User: The target is the SseB protein N-terminal domain-containing protein from Legionellales.

Target sequence: MNKLNIAIKEAFESSGSSKEANKVYLEFIKANFIIPIESNSDDSEPRVLFLEENNHVFLPVFTDMKYLDAWASEISQHIKLLKLSGVDLLKGLGEKVTVCLDIGSELYKEFNPSEIERMRSMVLKLFKN

Starting antibody Fv, numbered sequentially along each chain: VH: QVQLVQSGAEVKKPGASVKVSCKASGYGFRIFSAHWVRQAPGQGLEWMGYISAIRNEPKYHQNFKDRVTMTRDTSISTAYMELSRLRSDDTAVYYCARLSNFSFSFLKKSYWGQGTTVTVSS VL: DIVMSQSPSSLSASVGDRVTITCKSSQSLYNEIFNENYLAWYQQKPGKSPKLLIYWASKRSSGVPDRFSGSGSGTDFTLTISSLQPEDFATYYCQQRRSPYTFGQGTKLEIK

Co-folded model of the target and the binder:
């Protein structure tokens, strides 16, 4: 179990205190993610898998191939993988995207746009010159 | 090949319930929301609701929210729609559908079941 | 609900004709995140399930002949068949996909 999954599990078990939430955000920043992209997309402009529902945009991302395989096995021949650090993912996201981590797992977590902006602020503080 | 196969026609009396099944084969059951759409004789298409594949939660059109239950069983790739307290104006063909809002071009196809005729008569 | 109004309700035309069907929504279907209008067009033949023709107002679904085109933005949308074929005899529906989903009432296209 990776460190981000452990932090999420502990936050679920602790009723989500601000201390546990901040630990999840720090581990997100440090983590690496697997992101499904369309197999025929241009390498310079990869088309990531978004879902739009009820005027909200969702981006599926995964901490481990086992979660991606469990969720997306039926379309595996149509996707290829983009791997990003948490820092690079945060830089590349739009302002109104919800990240959906490890869909279908017991540790599924959504990170809404406010949480993403908070993590961007944490990156600035952690990496000040 | 993607197919959505629905359960057979039903004849019901007013006040009863009906549960329609929709079995998916091919790709996409786990990643696609299952939508339900009905069409009364000689009428247009009426969206009833869906069950989200991301959140595993239903969302119902306001006209049906008190009478409809939508569920899914991923172990057998089957979605269900149950409509209770049937009345004669519920007589319609009920379709399950994959109506995608995913960004990928190959996911922009629509897939529909063959329809299930439900007749409500006294 | 976002209300979808189609015009006309029915239409007779000859093979080879150019046909236009309009659809108006009570609210804008434009999504600024994707810069797309969340409007779809379907074709339904008697006794058959609907078939997607157009998504995002103007994009043809895979396998749809190029005589079918969609246009419009915001609240006003048009489906055009540039040269009507005998197999195009059907009922056509617009659908908004912005706030859950609603369909227009349909346009029945009959071949003279």

Nothing here is measured; all structures and effects on binding are a model's predictions.

What does heavy-chain F106Y do in the first round?

Reply: It is expected to make little difference, so the start remains the running best. Phe106 in CDR-H3 rests against target Glu38, Ile75 and His78. Tyrosine keeps His78, loses Ile75 and meets Glu38 through a backbone hydrogen bond, apparently an even trade.

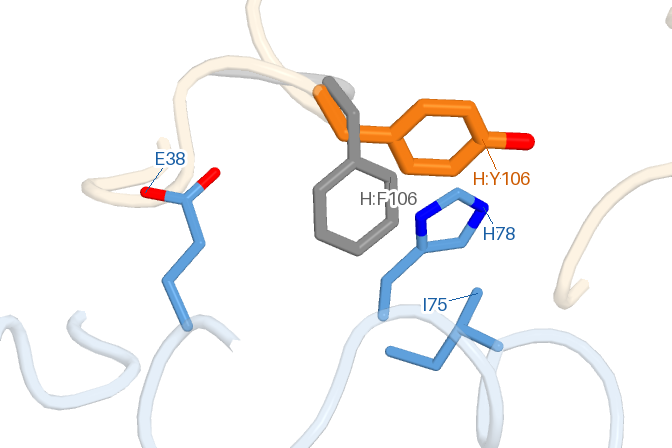
Heavy-chain F106Y, with the old side chain gray, the new one orange, and target Glu38, Ile75 and His78 blue. The close-ups each come from a single predicted structure, whose polar contacts are dashed; some don't hold up in repeat predictions, and the text doesn't count them.

User: What about light-chain E32H?

Reply: No real change is expected, and it is not kept. Neither glutamate nor histidine at this CDR-L1 position holds a consistent contact with the target here.

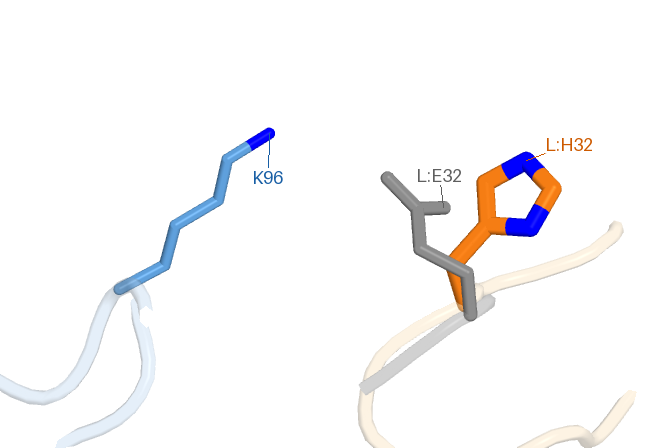
Light-chain E32H with target Lys96.

User: And heavy-chain Y27E/G28L/S103Y?

Reply: This combination is expected to hurt and is dropped. In CDR-H1, Glu27 loses tyrosine's contact with target Ile75 and puts a like charge beside target Glu74, while Leu28 keeps the backbone bond to Glu74. In CDR-H3, Tyr103 retains backbone pairing with target Phe50 but loses serine's side-chain bonds to the target backbone at Val48 and Phe50. Repulsion or lost bonds could be responsible, but no substitution is isolated.

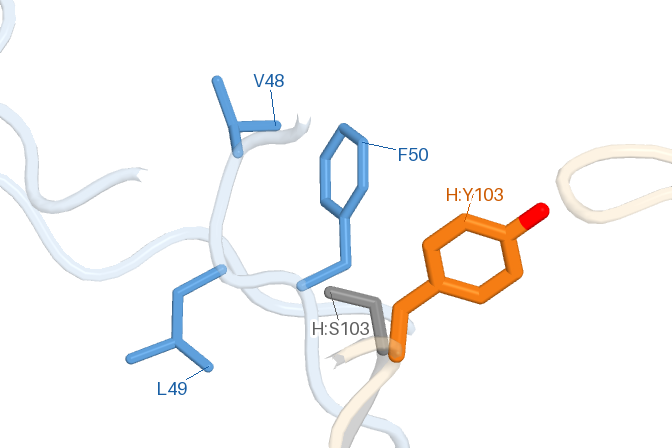
Heavy-chain S103Y with target Val48, Leu49 and Phe50.

User: How does heavy-chain G28H fare?

Reply: It is expected to hurt, so glycine stays. The backbone hydrogen bond from Gly28 to target Glu74 disappears, and histidine only grazes that residue. Heavy-chain Tyr27 and Phe106 also lose target Ile75 and Glu38, respectively, suggesting that the bulky ring shifts the loops.

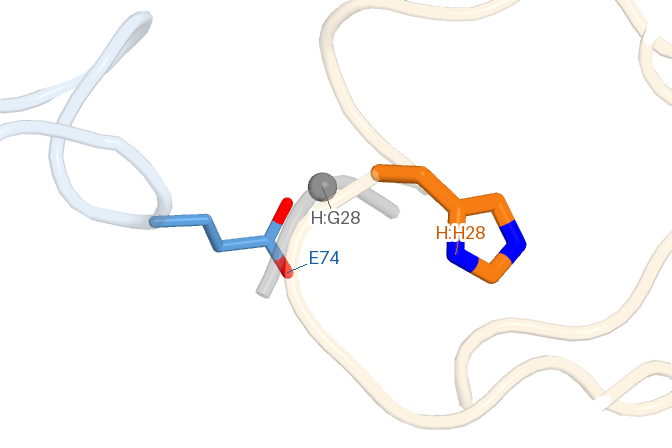
Heavy-chain G28H with target Glu74.

User: What happens with heavy-chain F29R?

Reply: The expected effect is neutral, and it is left out. Phe29 hardly reaches target Glu74, whereas arginine lies against it and forms a salt bridge. The cost of stripping water from both charges may cancel the attraction.

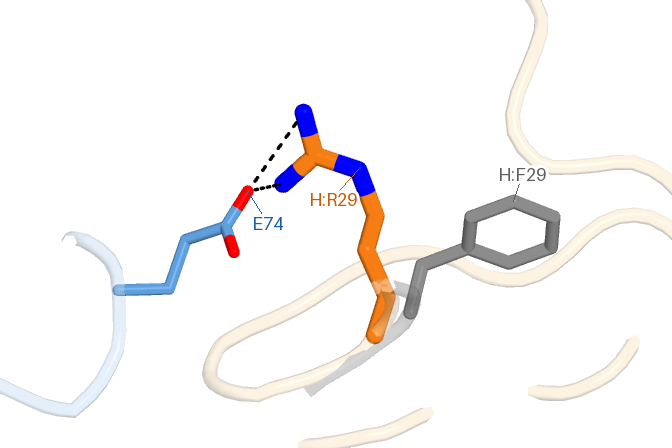
Heavy-chain F29R with target Glu74.

User: And light-chain P100N?

Reply: This substitution is expected to help, and it gives the new running best. Proline and asparagine at this CDR-L3 position both merely brush target Asn54. However, light-chain Tyr101 now hydrogen-bonds to the backbone of Asn54, and heavy-chain Tyr50 settles against that residue, although heavy-chain Phe106 loses target Glu38. Removing proline's backbone constraint may let the neighbours fit better.

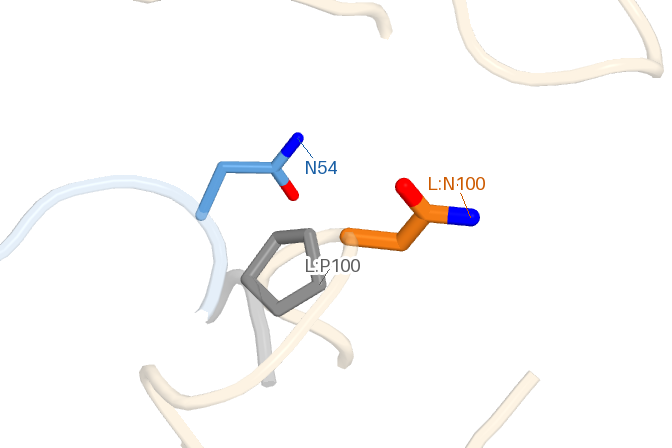
Light-chain P100N with target Asn54.

User: On that design, what does heavy-chain I54N do?

Reply: It is expected to hurt and is discarded. Ile54 in CDR-H2 sits among target Leu51, Phe58, Cys100 and Ile103, and asparagine keeps only Ile103. A polar amide probably suits this hydrophobic patch poorly. Heavy-chain Arg30 also loses backbone bonds to target Trp71 and Glu74.

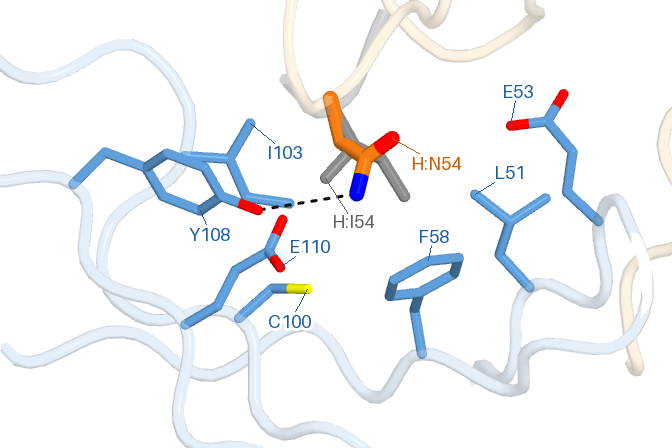
Heavy-chain I54N with target residues including Leu51, Phe58, Cys100 and Ile103.

User: What about heavy-chain F104S/F106G with light-chain F34L?

Reply: Together they are expected to help, and all three join the running best. Heavy-chain Phe104 touches target Ile37, Glu38, Arg47, Val48 and Leu49, whereas serine keeps only Glu38. Heavy-chain Gly106 gives up target Ile75 and most contact with His78, and heavy-chain Phe29 and Arg30 lose backbone bonds to the target.

In return, heavy-chain Phe102 reaches target Trp71 and Ile75, and light-chain Leu34 adds target Glu52 while retaining Phe50 and Val57. A less crowded CDR-H3 may seat Phe102 better, but no single substitution can take the credit.

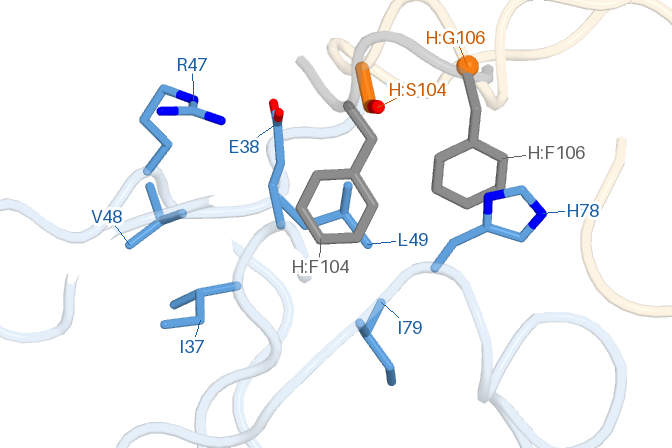
Heavy-chain F104S/F106G with target residues including Ile37, Glu38, Leu49 and His78.

User: How about heavy-chain R30K/S105E with light-chain R98Y?

Reply: Little change is expected, so the running best stands. Heavy-chain Lys30 replaces arginine's glancing contacts with a bond to the backbone of target Ala70, while heavy-chain position 105 stays unengaged. Light-chain Tyr98 preserves arginine's contacts with target Asn55, to which light-chain Asn31 now bonds. The contacts do not explain why these additions bring no gain.

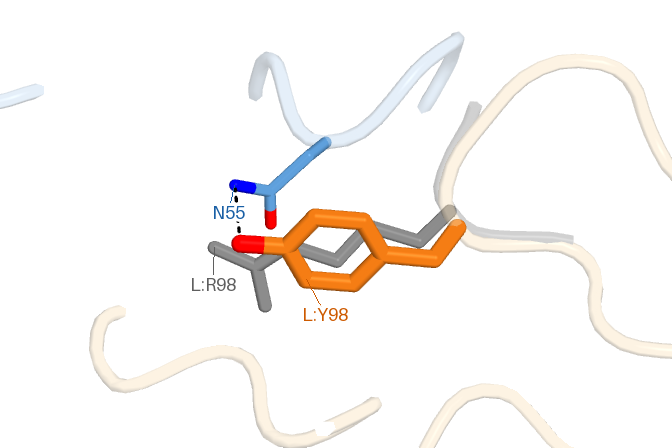
Light-chain R98Y with target Asn55.

User: And light-chain Y38R/R98Y/N100Q?

Reply: These are expected to hurt, and none is kept. Arg38 stays against target Glu52 and adds a salt bridge, and Tyr98 still holds target Asn55. Gln100, however, loses the backbone bond that Asn100 makes to target Asn54 in the running best. That loss may contribute, though the round cannot separate it from replacing Tyr38.

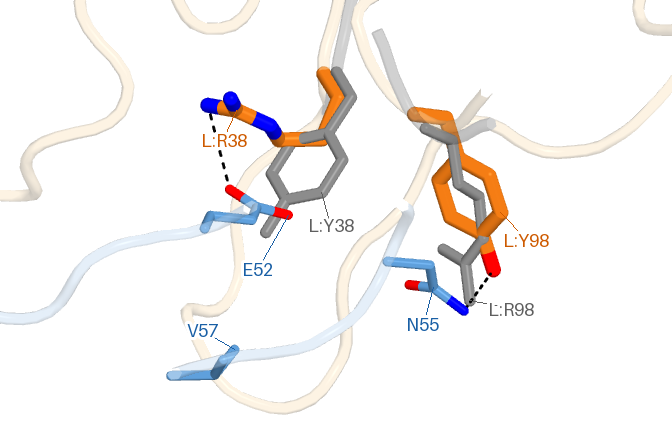
Light-chain Y38R/R98Y with target Glu52, Asn55 and Val57.

User: What does heavy-chain G28S do?

Reply: Predicted binding stays about level, so glycine remains. Serine preserves the backbone bond to target Glu74 and adds one from its hydroxyl. Unlike histidine, it seems small enough to fit.

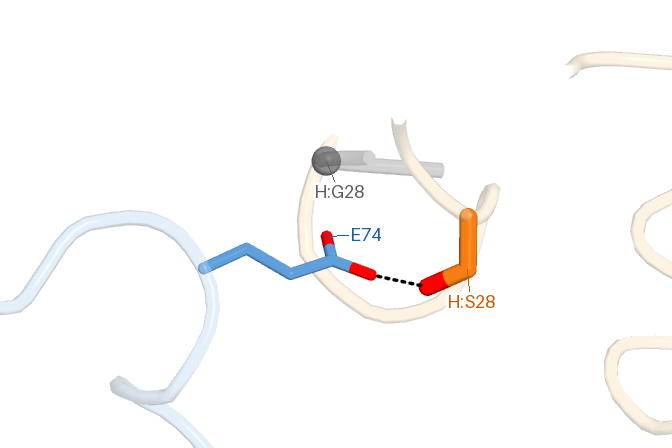
Heavy-chain G28S with target Glu74, the old binder overlaid on the new pose.

User: And light-chain R98Y alone?

Reply: It is expected to be neutral and is not adopted. Both residues pair backbones with target Asn55, hydrogen-bond to it and lie against it, so either seems to serve. Light-chain Asn31 again gains a bond to Asn55 without evident benefit.

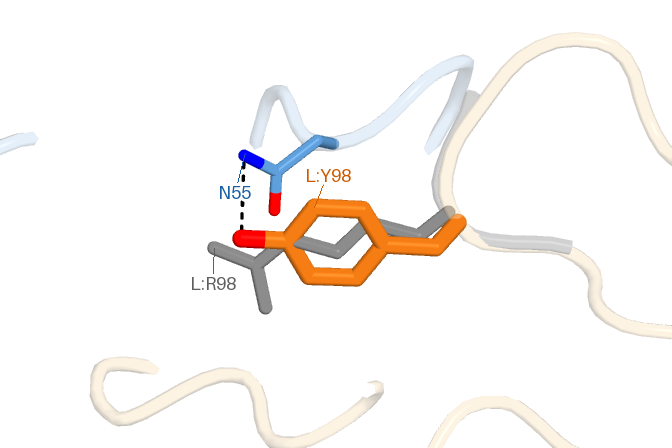
Light-chain R98Y with target Asn55.

User: What about heavy-chain N101H with light-chain S99N/Y101Q?

Reply: The set is expected to hurt and is left behind. Heavy-chain His101 keeps backbone pairing with target Glu52 and touches Glu53, but loses asparagine's side-chain bond to the Glu52 backbone and its contact with target Leu51. Both light-chain substitutions remove hydrogen bonds to target Asn54. The thinner polar network is a plausible cause, with each substitution's share unknown.

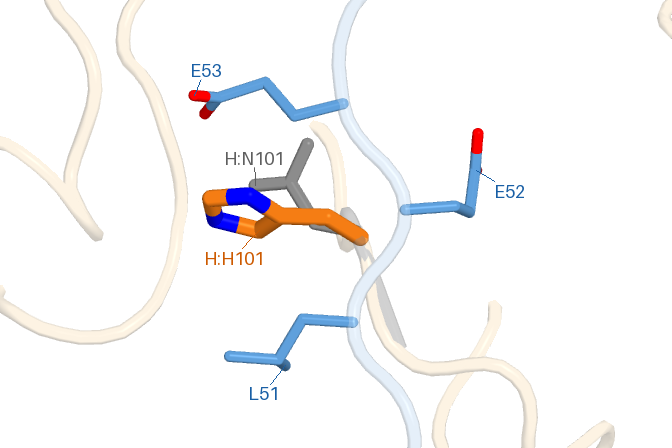
Heavy-chain N101H with target Leu51, Glu52 and Glu53.

User: How does heavy-chain A53F fare?

Reply: Phenylalanine is expected to hurt, so alanine stays. Ala53 in CDR-H2 skims target Glu53 and Ile103, and the ring only skims Ile103. These contacts do not explain the decline.

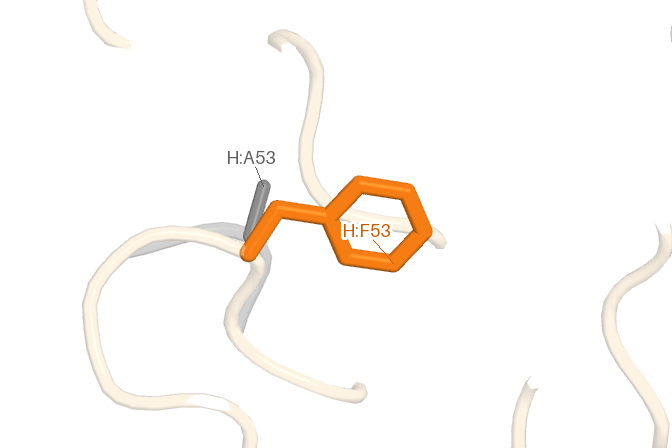
Heavy-chain A53F, with no target residue close enough to draw.

User: And heavy-chain G28A/I31T/K59S?

Reply: They are expected neither to help nor to hurt, and are not kept. Ala28 retains the backbone bond to target Glu74 and adds packing there. Thr31 keeps target Trp71 but loses Ile75, and Ser59 largely withdraws from target Asn54. A new bond from heavy-chain Tyr50 to target Glu53 may help offset those losses.

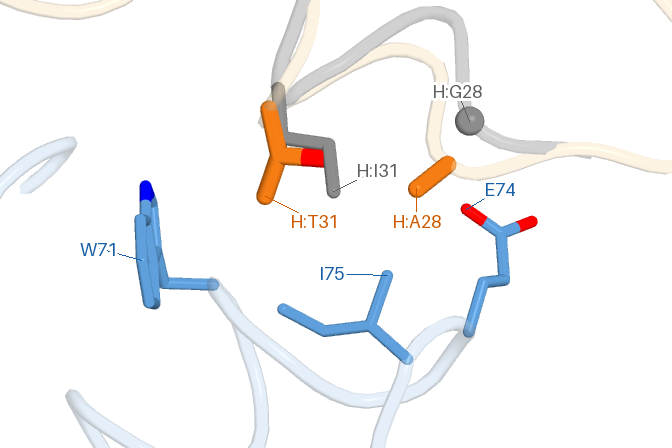
Heavy-chain G28A/I31T with target Trp71, Glu74 and Ile75.

User: What about heavy-chain S103R with light-chain I33F/S99F?

Reply: No net change is expected, and the running best holds. Heavy-chain Arg103 keeps backbone pairing with target Phe50, trading serine's side-chain bond for a salt bridge to target Glu52. Light-chain Phe33 exchanges target Val57 for Glu95, and light-chain Phe99 swaps a bond to target Asn54 for packing against Asn55. Elsewhere, heavy-chain Tyr50 gains hydrogen bonds while other contacts vanish, including light-chain Glu32's salt bridge to target Lys96. Gains and losses seem to balance.

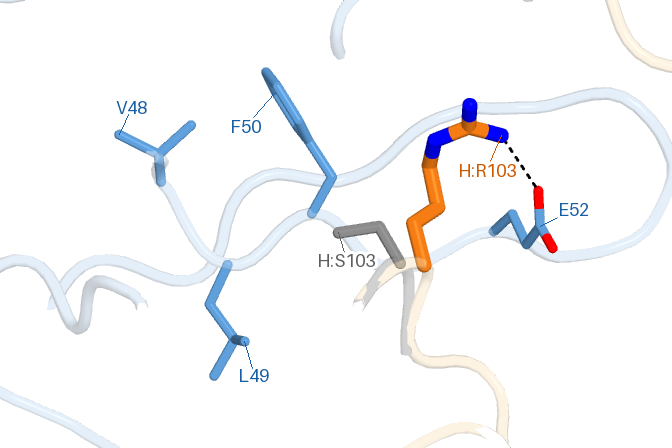
Heavy-chain S103R with target Val48, Leu49, Phe50 and Glu52.

User: Which design is best overall?

Reply: The one carrying heavy-chain F104S/F106G and light-chain F34L/P100N. It is predicted to be far better than the start, with a confidently modelled interface.

Final sequence: VH: QVQLVQSGAEVKKPGASVKVSCKASGYGFRIFSAHWVRQAPGQGLEWMGYISAIRNEPKYHQNFKDRVTMTRDTSISTAYMELSRLRSDDTAVYYCARLSNFSSSGLKKSYWGQGTTVTVSS VL: DIVMSQSPSSLSASVGDRVTITCKSSQSLYNEILNENYLAWYQQKPGKSPKLLIYWASKRSSGVPDRFSGSGSGTDFTLTISSLQPEDFATYYCQQRRSNYTFGQGTKLEIK

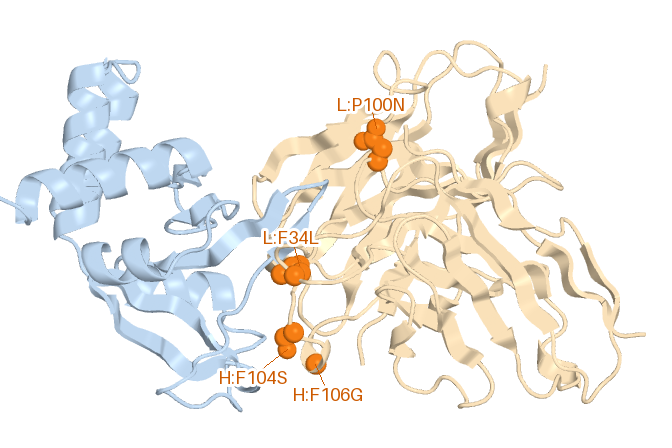
The final complex, with the target pale blue, the binder pale orange and the changed side chains as orange spheres.

User: What does this target want from a binder?

Reply: The predictions favor hydrogen bonds along target Phe50 to Asn55. Heavy-chain Ser103 and Asn101 pair with the backbone of Phe50 and Glu52, heavy-chain Ser33 and Ser52 bond to Glu53, and light-chain positions 98 to 101 hold Asn54 and Asn55. Asparagine is preferred over proline at light-chain 100, while light-chain 98 accepts arginine or tyrosine.

Around this, they favor hydrophobic side chains: heavy-chain Ile54 against target Leu51 and Phe58, heavy-chain Phe102 against target Leu49, Leu51, Trp71 and Ile75, and light-chain Leu34 against target Phe50 and Val57. Small residues at heavy-chain 104 and 106 are favored in combination with that leucine. Heavy-chain Arg55 and Lys108 pair with target Glu110 and Glu52, though substitutions that form further salt bridges bring no predicted gain.

The predictions argue against bulky rings at heavy-chain 28 and 53, a polar amide at heavy-chain 54, and combinations that remove hydrogen bonds to target Asn54 without replacing them.